# Editing an antibody Fv against a DUF2789 domain protein

The starting design is an antibody Fv that sits across helices and loops of its target, a DUF2789 domain-containing protein from Gammaproteobacteria. All structures and binding effects here are computed, not measured, and may be mistaken.

Target sequence: MDTHNHNMMNLFNQLGLKSDEEAITEFITLHPLGDNILLVNAPFWSDAQRHFLSESLQTDGDWTEIIDQLDAQLRANYRR

Starting design: VH: EVTLKESGPALVKPTQTLTLTCTFSGFSLSTRIVGVGWIRQPPGKALEWLANIRYKDKKSYNPSLKNRLTISKDTSKNQVVLTMTNMDPVDTATYYCARWLFWSGDVWGQGTMVTVSS VL: DIQMTQSPSSLSASVGDRVTITCLASEDIFGFLAWYQQKPGKAPKLLIYAADKLQSGVPSRFSGSGSGTDYTLTISSLQPEDFATYYCQQGFYIQLTFGGGTKVEIK

Predicted structure:
């Protein structure tokens, strides 16, 4: 298993989301993110999810790299 | 302690290019949530956002002024520079730089007054 | 572009009064609203972020509320130092916009 996929599955679990590969792909497909909105501002986050993402990015902690990867994947899907 | 200070000319002639420098201390642009942005205020009028620069050189501009604005940073000097071309008397204002934590300006410089007249 | 409409544009009130300022966004901004205080000749100061969260060091007489398009700044008991102009600002989009301001004058 790719370390990238394992870290993404852990992030989704931390966010309270279904975290298998199919669920992750479905989430990304259903939630395209345009260049005019910050990741943490996306309207599809719950308040708890937004709080976790914001705190994680503010502290530059263990989750920042995988959150950046999610950000990129959501934006790449927007152009599809 | 977080501080920002604006510097640049107090008087600019119409058509000239304005260059303003924001010198900051107490933080860096190395975190993903921190940015520096410029806001102006004509005398007696409302605040108007101009531009922000963020982590990894991410830039955003007020779309009504986009063709006239350029924002850049020099991280070795803790500076952010705003350039505004083709100045006009209506651009007379106090220009502020501020630290942006995500999407709000949590620390502001004192501002610098720029007058545009012949 | 999101337009932010503040009301009233000015008001006069006495020390001790409860003051309410409203901010109307032209579309849903999902609680991404900030409030600033600006005294004459001074830079703006952040009071409230995320619609209802008090910035550190801001007195508890300031509070924010609202959702969707409608937001409110409340000063529960106006003090002499609260004589200022107040601005709202949406931060939902990266292209930021401010309201027109509300000038609070003390009678």
């Amino acid at each position: 298993m790719d370390t990238h996929n394992h870290n993404m599955m852990n992030l989704f679990n931390q966010l309270g989301l279904k975290s298998d590969e199919e669920a992750i792909t479905e989430f990304i497909t259903l939630h395209p993110l345009g260049d005019n909105i910050l990741l943490v501002n996306a309207p599809f986050w719950s308040d708890a999810q937004r709080h976790f993402l914001s705190e994680s990015l503010q502290t530059d902690g263990d989750w920042t790299e995988i959150i950046d990867q999610l950000d990129a994947q959501l934006r790449a899907n927007y152009r599809r | 302690e977080v501080t920002l200070k604006e510097s640049g000319p107090a008087l600019v002639k119409p058509t000239q290019t304005l260059t303003l420098t924001c010198t900051f201390s107490g933080f860096s642009l190395s975190t993903r949530i921190v940015g520096v942005g410029w806001i102006r205020q004509p005398p007696g009028k409302a605040l108007e956002w101009l531009a922000n620069i963020r982590y990894k050189d991410k830039k955003s501009y007020n779309p009504s002024l986009k063709n006239r604005l350029t924002i850049s940073k020099d991280t070795s000097k803790n500076q952010v520079v705003l350039t505004m071309t083709n100045m006009d008397p209506v651009d007379t204002a106090t220009y502020y730089c501020a630290r942006w934590l995500f999407w709000s300006g949590d620390v502001w410089g004192q501002g610098t007054m720029v007058t545009v007249s012949s | 572009d999101i337009q932010m409409t503040q009301s009233p544009s000015s008001l006069s009130a006495s020390v001790g009064d409860r003051v309410t300022i409203t901010c109307l966004a032209s579309e849903d901004i999902f609680g991404f609203l900030a409030w600033y205080q600006q005294k004459p000749g001074k830079a703006p100061k952040l009071l409230i972020y995320a619609a209802d969260k008090l910035q550190s060091g801001v007195p508890s007489r300031f509070s924010g509320s609202g959702s969707g398009t409608d937001y409110t700044l409340t000063i529960s008991s106006l003090q002499p130092e609260d004589f200022a102009t107040y601005y709202c600002q949406q931060g939902f989009y990266i292209q930021l916009t401010f309201g027109g301001g509300t000038k609070v004058e003390i009678k």

Binder residues carry H: for the heavy chain or L: for the light chain, and unprefixed numbered residues belong to the target. Numbering is sequential along each chain.

In CDR-H1, H:Arg32 forms salt bridges with Asp60 and Asp68, while H:Ile33 lies against Leu57 and Gln58. H:Phe102 of CDR-H3 meets Val40 and Ser54. CDR-L1 places phenylalanines against Asn41, Pro43 and Arg50, and CDR-L3 makes backbone hydrogen bonds to Asn36 and Asn41.

Each variant is made from, and compared with, the incumbent, the best design so far.

## H:Arg32 to Lys and L:Phe30 to Thr

H:Arg32 pairs with Asp60 and Asp68 and touches Thr64, while L:Phe30 rests on Pro43. What happens with lysine and threonine in their places?

Result: Computed binding goes down sharply, and the start remains the incumbent. No reliable pose emerges, so either edit or both could be responsible.

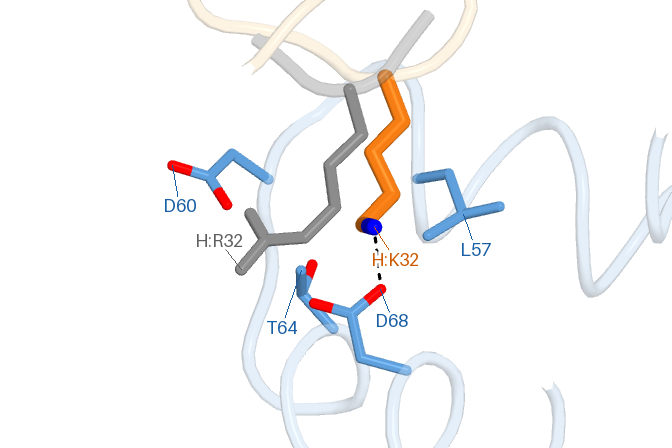
H:Arg32 to Lys near Leu57, Asp60, Thr64 and Asp68, with the old side chain gray, the new one orange and target residues blue. These views use one predicted model apiece and draw its polar contacts as dashes; a bond that most other predictions lack is treated as absent in the text.

## H:Trp103 to Asn and L:Phe92 to Asn

H:Trp103 grazes Asn41. L:Phe92 lies against Ile37, Asn41 and Pro43, with a backbone hydrogen bond to Asn41. How do two asparagines compare?

Result: The variant underperforms badly in silico and is dropped. Its placement is uncertain. Lost packing at L:92 is a plausible cause, but the edits cannot be separated.

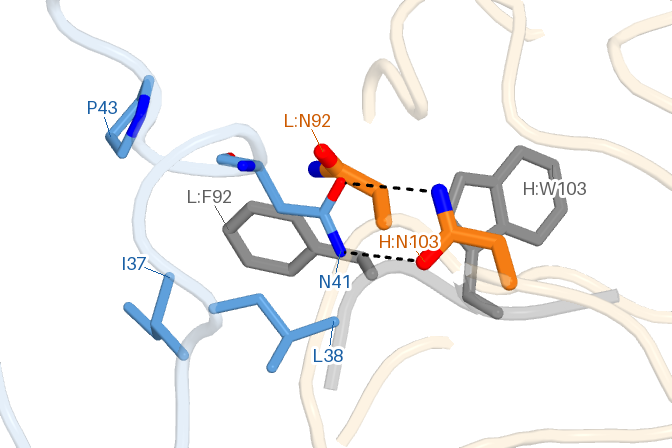
L:Phe92 to Asn and H:Trp103 to Asn, with Ile37, Leu38, Asn41 and Pro43.

## L:Phe92 to Arg

What if the only edit replaces the L:Phe92 ring, beside Ile37, Asn41 and Pro43, with arginine?

Result: This variant is predicted to bind more weakly and is set aside. Its contacts are unresolved, but a flexible, charged side chain probably suits nonpolar Ile37 and Pro43 less well than a ring does.

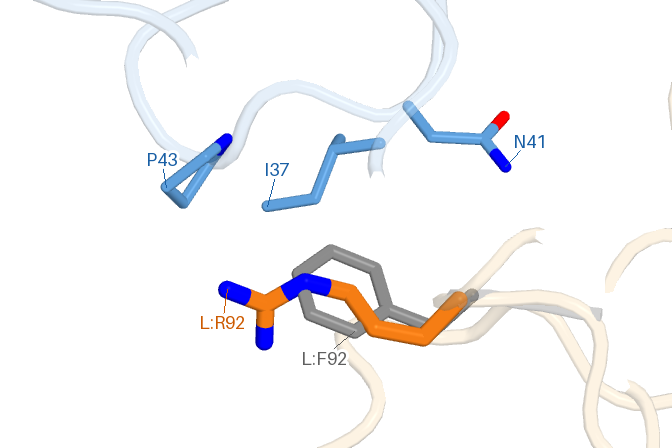
L:Phe92 to Arg beside Ile37, Asn41 and Pro43.

## H:Arg32 to Ala

H:Arg32 reaches Asp60, Thr64 and Asp68. What follows from shortening it to alanine?

Result: The edit is predicted to be strongly deleterious and is not kept. There is no dependable structure, but alanine cannot form salt bridges, which suggests that arginine anchors the binder on this acidic patch.

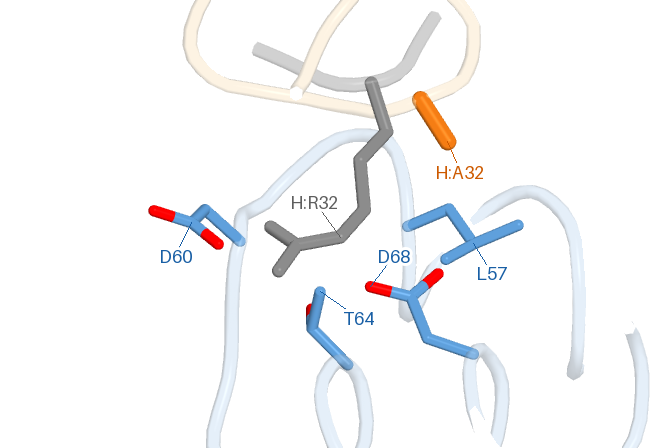
H:Arg32 to Ala, with Leu57, Asp60, Thr64 and Asp68.

## L:Phe32 to Tyr and L:Phe92 to Leu

L:Phe32 contacts Asn41 and Arg50, and L:Phe92 contacts Ile37, Asn41 and Pro43. What is the effect of adding a hydroxyl to the first and making the second aliphatic?

Result: Computed binding falls steeply, so the incumbent stands. The variant cannot be placed with confidence. The hydroxyl may crowd its site, leucine may cover too little surface, or both.

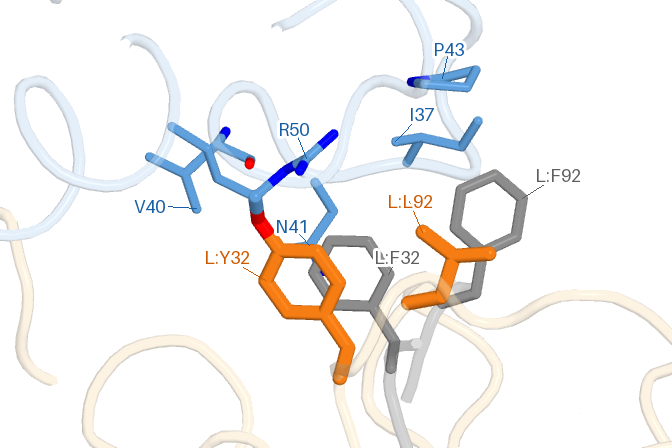
L:Phe92 to Leu and L:Phe32 to Tyr among Ile37, Val40, Asn41, Pro43 and Arg50.

## L:Phe30 to Arg

L:Phe30 has Pro43 as its partner. How does arginine fare there?

Result: Much weaker binding is predicted, and phenylalanine stays. Although no trustworthy pose is available, aromatic rings often stack well on proline, and losing that contact could explain the drop.

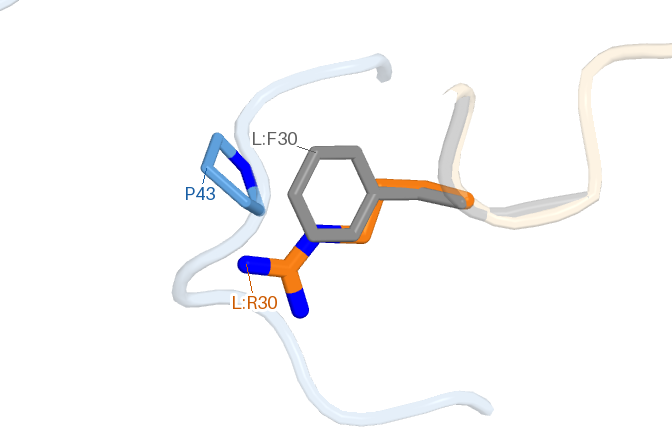
L:Phe30 to Arg near Pro43, with the variant overlaid on the incumbent's pose.

## H:Phe102 to Val and L:Phe92 to Val

H:Phe102 sits against Val40 and Ser54, and L:Phe92 against Ile37, Asn41 and Pro43. What happens when both become valine?

Result: The pair underperforms by a wide margin in silico and is discarded. Valine is hydrophobic but short and branched near the backbone. With the geometry unsettled, a poor fit at either site is possible.

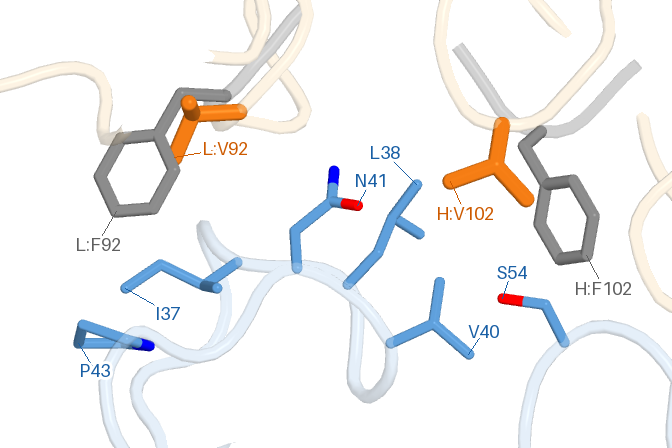
L:Phe92 to Val and H:Phe102 to Val, with Ile37, Val40, Asn41, Pro43 and Ser54.

## H:Phe102 to His and L:Ile94 to Gly

H:Phe102 touches Val40 and Ser54. L:Ile94 touches Asn36 and Leu38 and shares a backbone-to-backbone hydrogen bond with Asn36. What do histidine and glycine bring?

Result: Together they are predicted to be highly deleterious, and neither is retained. No clear binding mode appears. Glycine removes a side chain and may loosen CDR-L3, though histidine could also contribute.

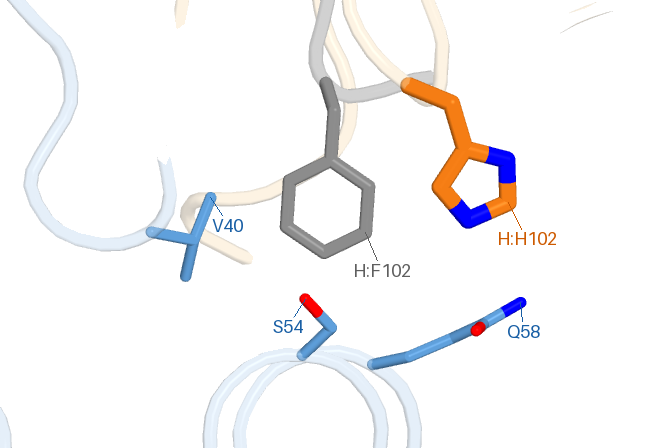
H:Phe102 to His near Val40, Ser54 and Gln58, with the variant overlaid on the incumbent's pose.

## L:Tyr93 to Ile

L:Tyr93 lies along the target loop at Asn36 and Ile37. How does isoleucine compare?

Result: Computed binding goes up, and this variant becomes the incumbent. L:Ile93 keeps the contact with Asn36 and gives up Ile37, so the contacts do not explain the gain.

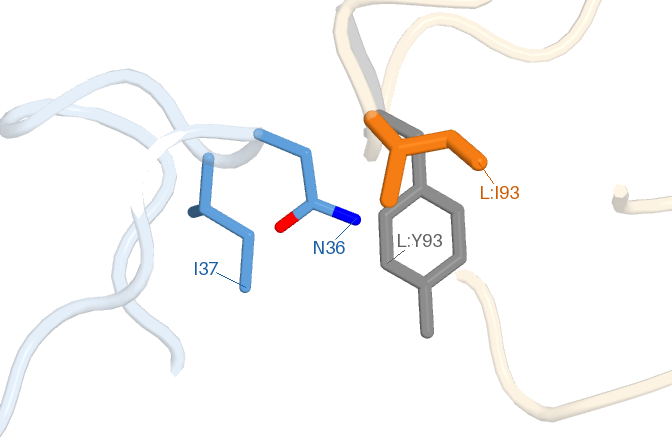
L:Tyr93 to Ile beside Asn36 and Ile37.

## H:Phe102 to Ser

What happens when H:Phe102, against Val40 and Ser54, gives way to a small, polar serine?

Result: The edit is predicted to be neutral and is not carried forward. H:Ser102 only brushes Leu38, Val40 and Asn41, while H:Arg32 picks up contact with Leu57. The ring appears dispensable.

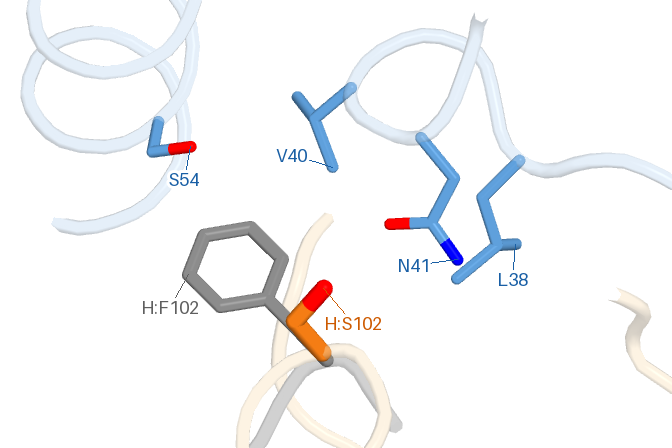
H:Phe102 to Ser, with Leu38, Val40, Asn41 and Ser54.

## L:Phe32 to Trp

L:Phe32 rests against Asn41 and Arg50. What does a larger aromatic side chain do?

Result: The variant is predicted to bind far more weakly, leaving the incumbent in place. Its pose is unreliable, but the bulkier indole may not fit the space that phenylalanine occupies.

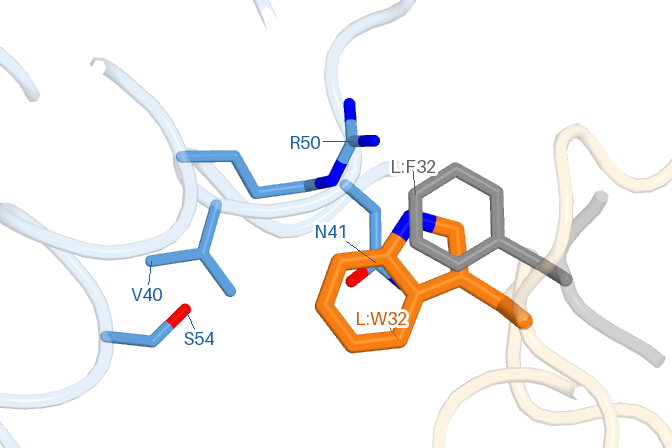
L:Phe32 to Trp near Val40, Asn41, Arg50 and Ser54.

## L:Ile94 to Val

L:Ile94 contacts Asn36 and Leu38 and bonds to the backbone of Asn36. Does trimming a methyl group matter?

Result: Computed binding is essentially unchanged, and isoleucine stays. Valine preserves the same packing partners and hydrogen bond, so the extra methyl seems to add little.

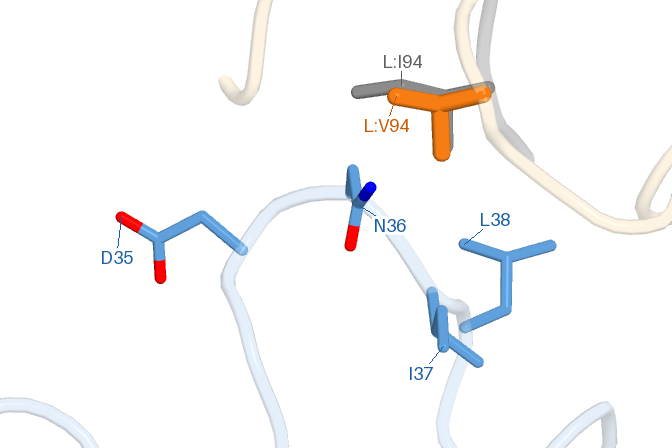
L:Ile94 to Val alongside Asp35, Asn36, Ile37 and Leu38.

## H:Phe102 to Leu

How does leucine perform where H:Phe102 meets Val40 and Ser54?

Result: It roughly matches the incumbent in silico and is not adopted. H:Leu102 keeps Val40 but loses Ser54, and H:Arg32 again gains Leu57. As with serine, aromaticity looks unnecessary here.

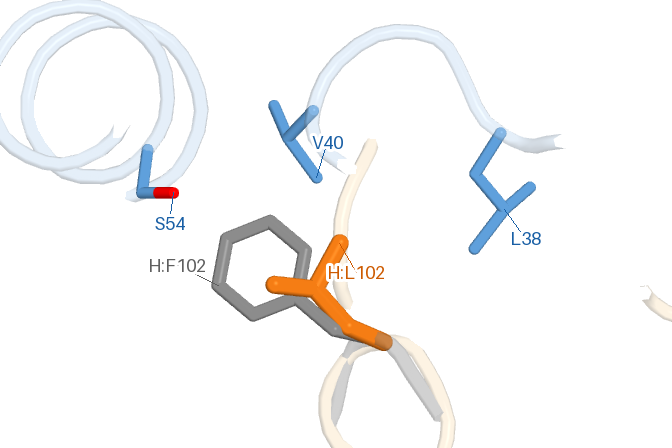
H:Phe102 to Leu, with Leu38, Val40 and Ser54.

## H:Phe102 to Ile

And what if leucine's isomer, isoleucine, replaces the same ring beside Val40 and Ser54?

Result: Computed binding goes down, and the edit is rejected. No firm pose shows why. Since serine and leucine are tolerated, branching at the beta carbon may be awkward here, which would also fit the earlier double valine variant.

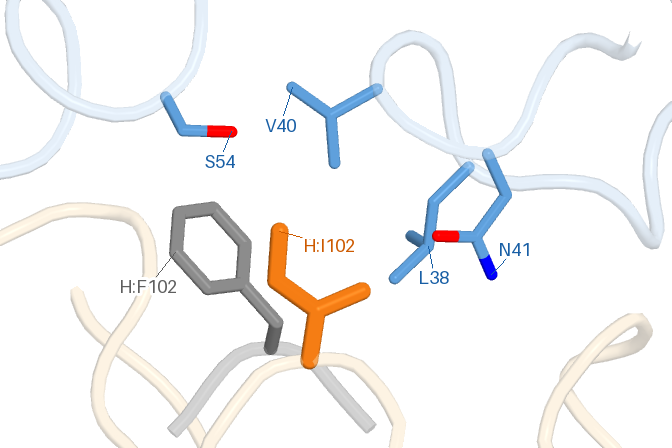
H:Phe102 to Ile near Leu38, Val40, Asn41 and Ser54.

## H:Trp103 to Ser and L:Gln95 to Glu

H:Trp103 makes glancing contact with Asn41, as L:Gln95 does with Asn36. What comes of shrinking the first and giving the second a negative charge?

Result: The pair is predicted to be beneficial, and both edits join L:Ile93 in the new incumbent. H:Ser103 hydrogen-bonds to Asn41, while L:Glu95 still only skims Asn36. Elsewhere, H:Arg32 gains Leu57 and H:Phe102 loses Val40. The new hydrogen bond is a plausible contributor, but neither edit is tested alone.

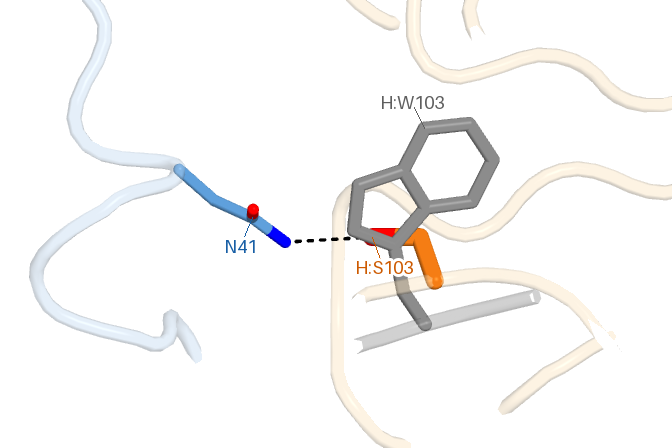
H:Trp103 to Ser beside Asn41.

## H:Ile33 to Leu and H:Phe102 to Glu

In the incumbent, H:Ile33 touches Gln58 and H:Phe102 touches Ser54. What happens with leucine and glutamate at these positions?

Result: This variant is predicted to bind more tightly and takes over as incumbent. H:Leu33 spreads across Val40, Ser54, Leu57 and Gln58, and H:Glu102 hydrogen-bonds to Ser54 and Gln58. Leucine may supply the packing while the carboxylate satisfies the helix's polar groups, though their separate contributions are unknown.

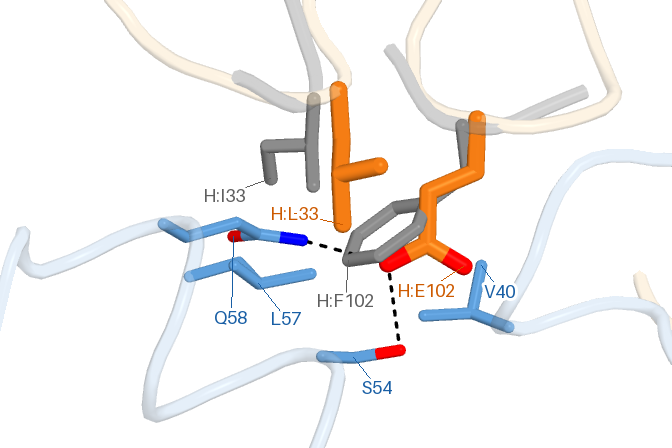
H:Ile33 to Leu and H:Phe102 to Glu, with Val40, Ser54, Leu57 and Gln58.

## The resulting design

The best design overall carries L:Tyr93 to Ile, H:Trp103 to Ser, L:Gln95 to Glu, H:Ile33 to Leu and H:Phe102 to Glu. It far outperforms the start in silico, and its interface is modelled with confidence.

Final design: VH: EVTLKESGPALVKPTQTLTLTCTFSGFSLSTRLVGVGWIRQPPGKALEWLANIRYKDKKSYNPSLKNRLTISKDTSKNQVVLTMTNMDPVDTATYYCARWLESSGDVWGQGTMVTVSS VL: DIQMTQSPSSLSASVGDRVTITCLASEDIFGFLAWYQQKPGKAPKLLIYAADKLQSGVPSRFSGSGSGTDYTLTISSLQPEDFATYYCQQGFIIELTFGGGTKVEIK

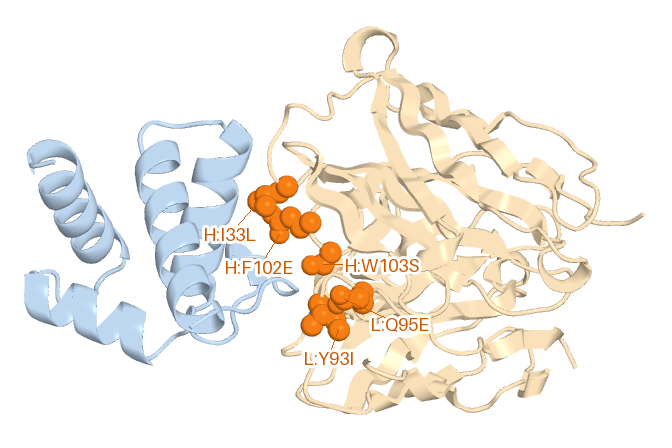
The whole final complex, with the target pale blue, the binder pale orange and side chains that differ from the start as orange spheres.

## What this target wants from a binder

The predictions favor arginine at H:32, which in the final model forms a salt bridge with Asp68 and lies against Leu57 and Thr64. They also favor phenylalanines at L:30, L:32 and L:92, covering Ile37, Asn41, Pro43 and Arg50. Every variant that alters one of these four positions loses computed binding.

CDR-L3 holds Asn36 and Asn41 through backbone hydrogen bonds. Along it, isoleucine is preferred to tyrosine at L:93, and either isoleucine or valine serves at L:94.

Two further choices are supported only as pairs. Leucine at H:33 for packing goes with glutamate at H:102 for hydrogen bonds to Ser54 and Gln58. Serine at H:103, bonding to Asn41, goes with glutamate at L:95.

On the evidence of single edits, the predictions argue against alanine at H:32, arginine at L:30 or L:92, tryptophan at L:32 and isoleucine at H:102. Glycine at L:94 is also suspect, though it appears only alongside another edit.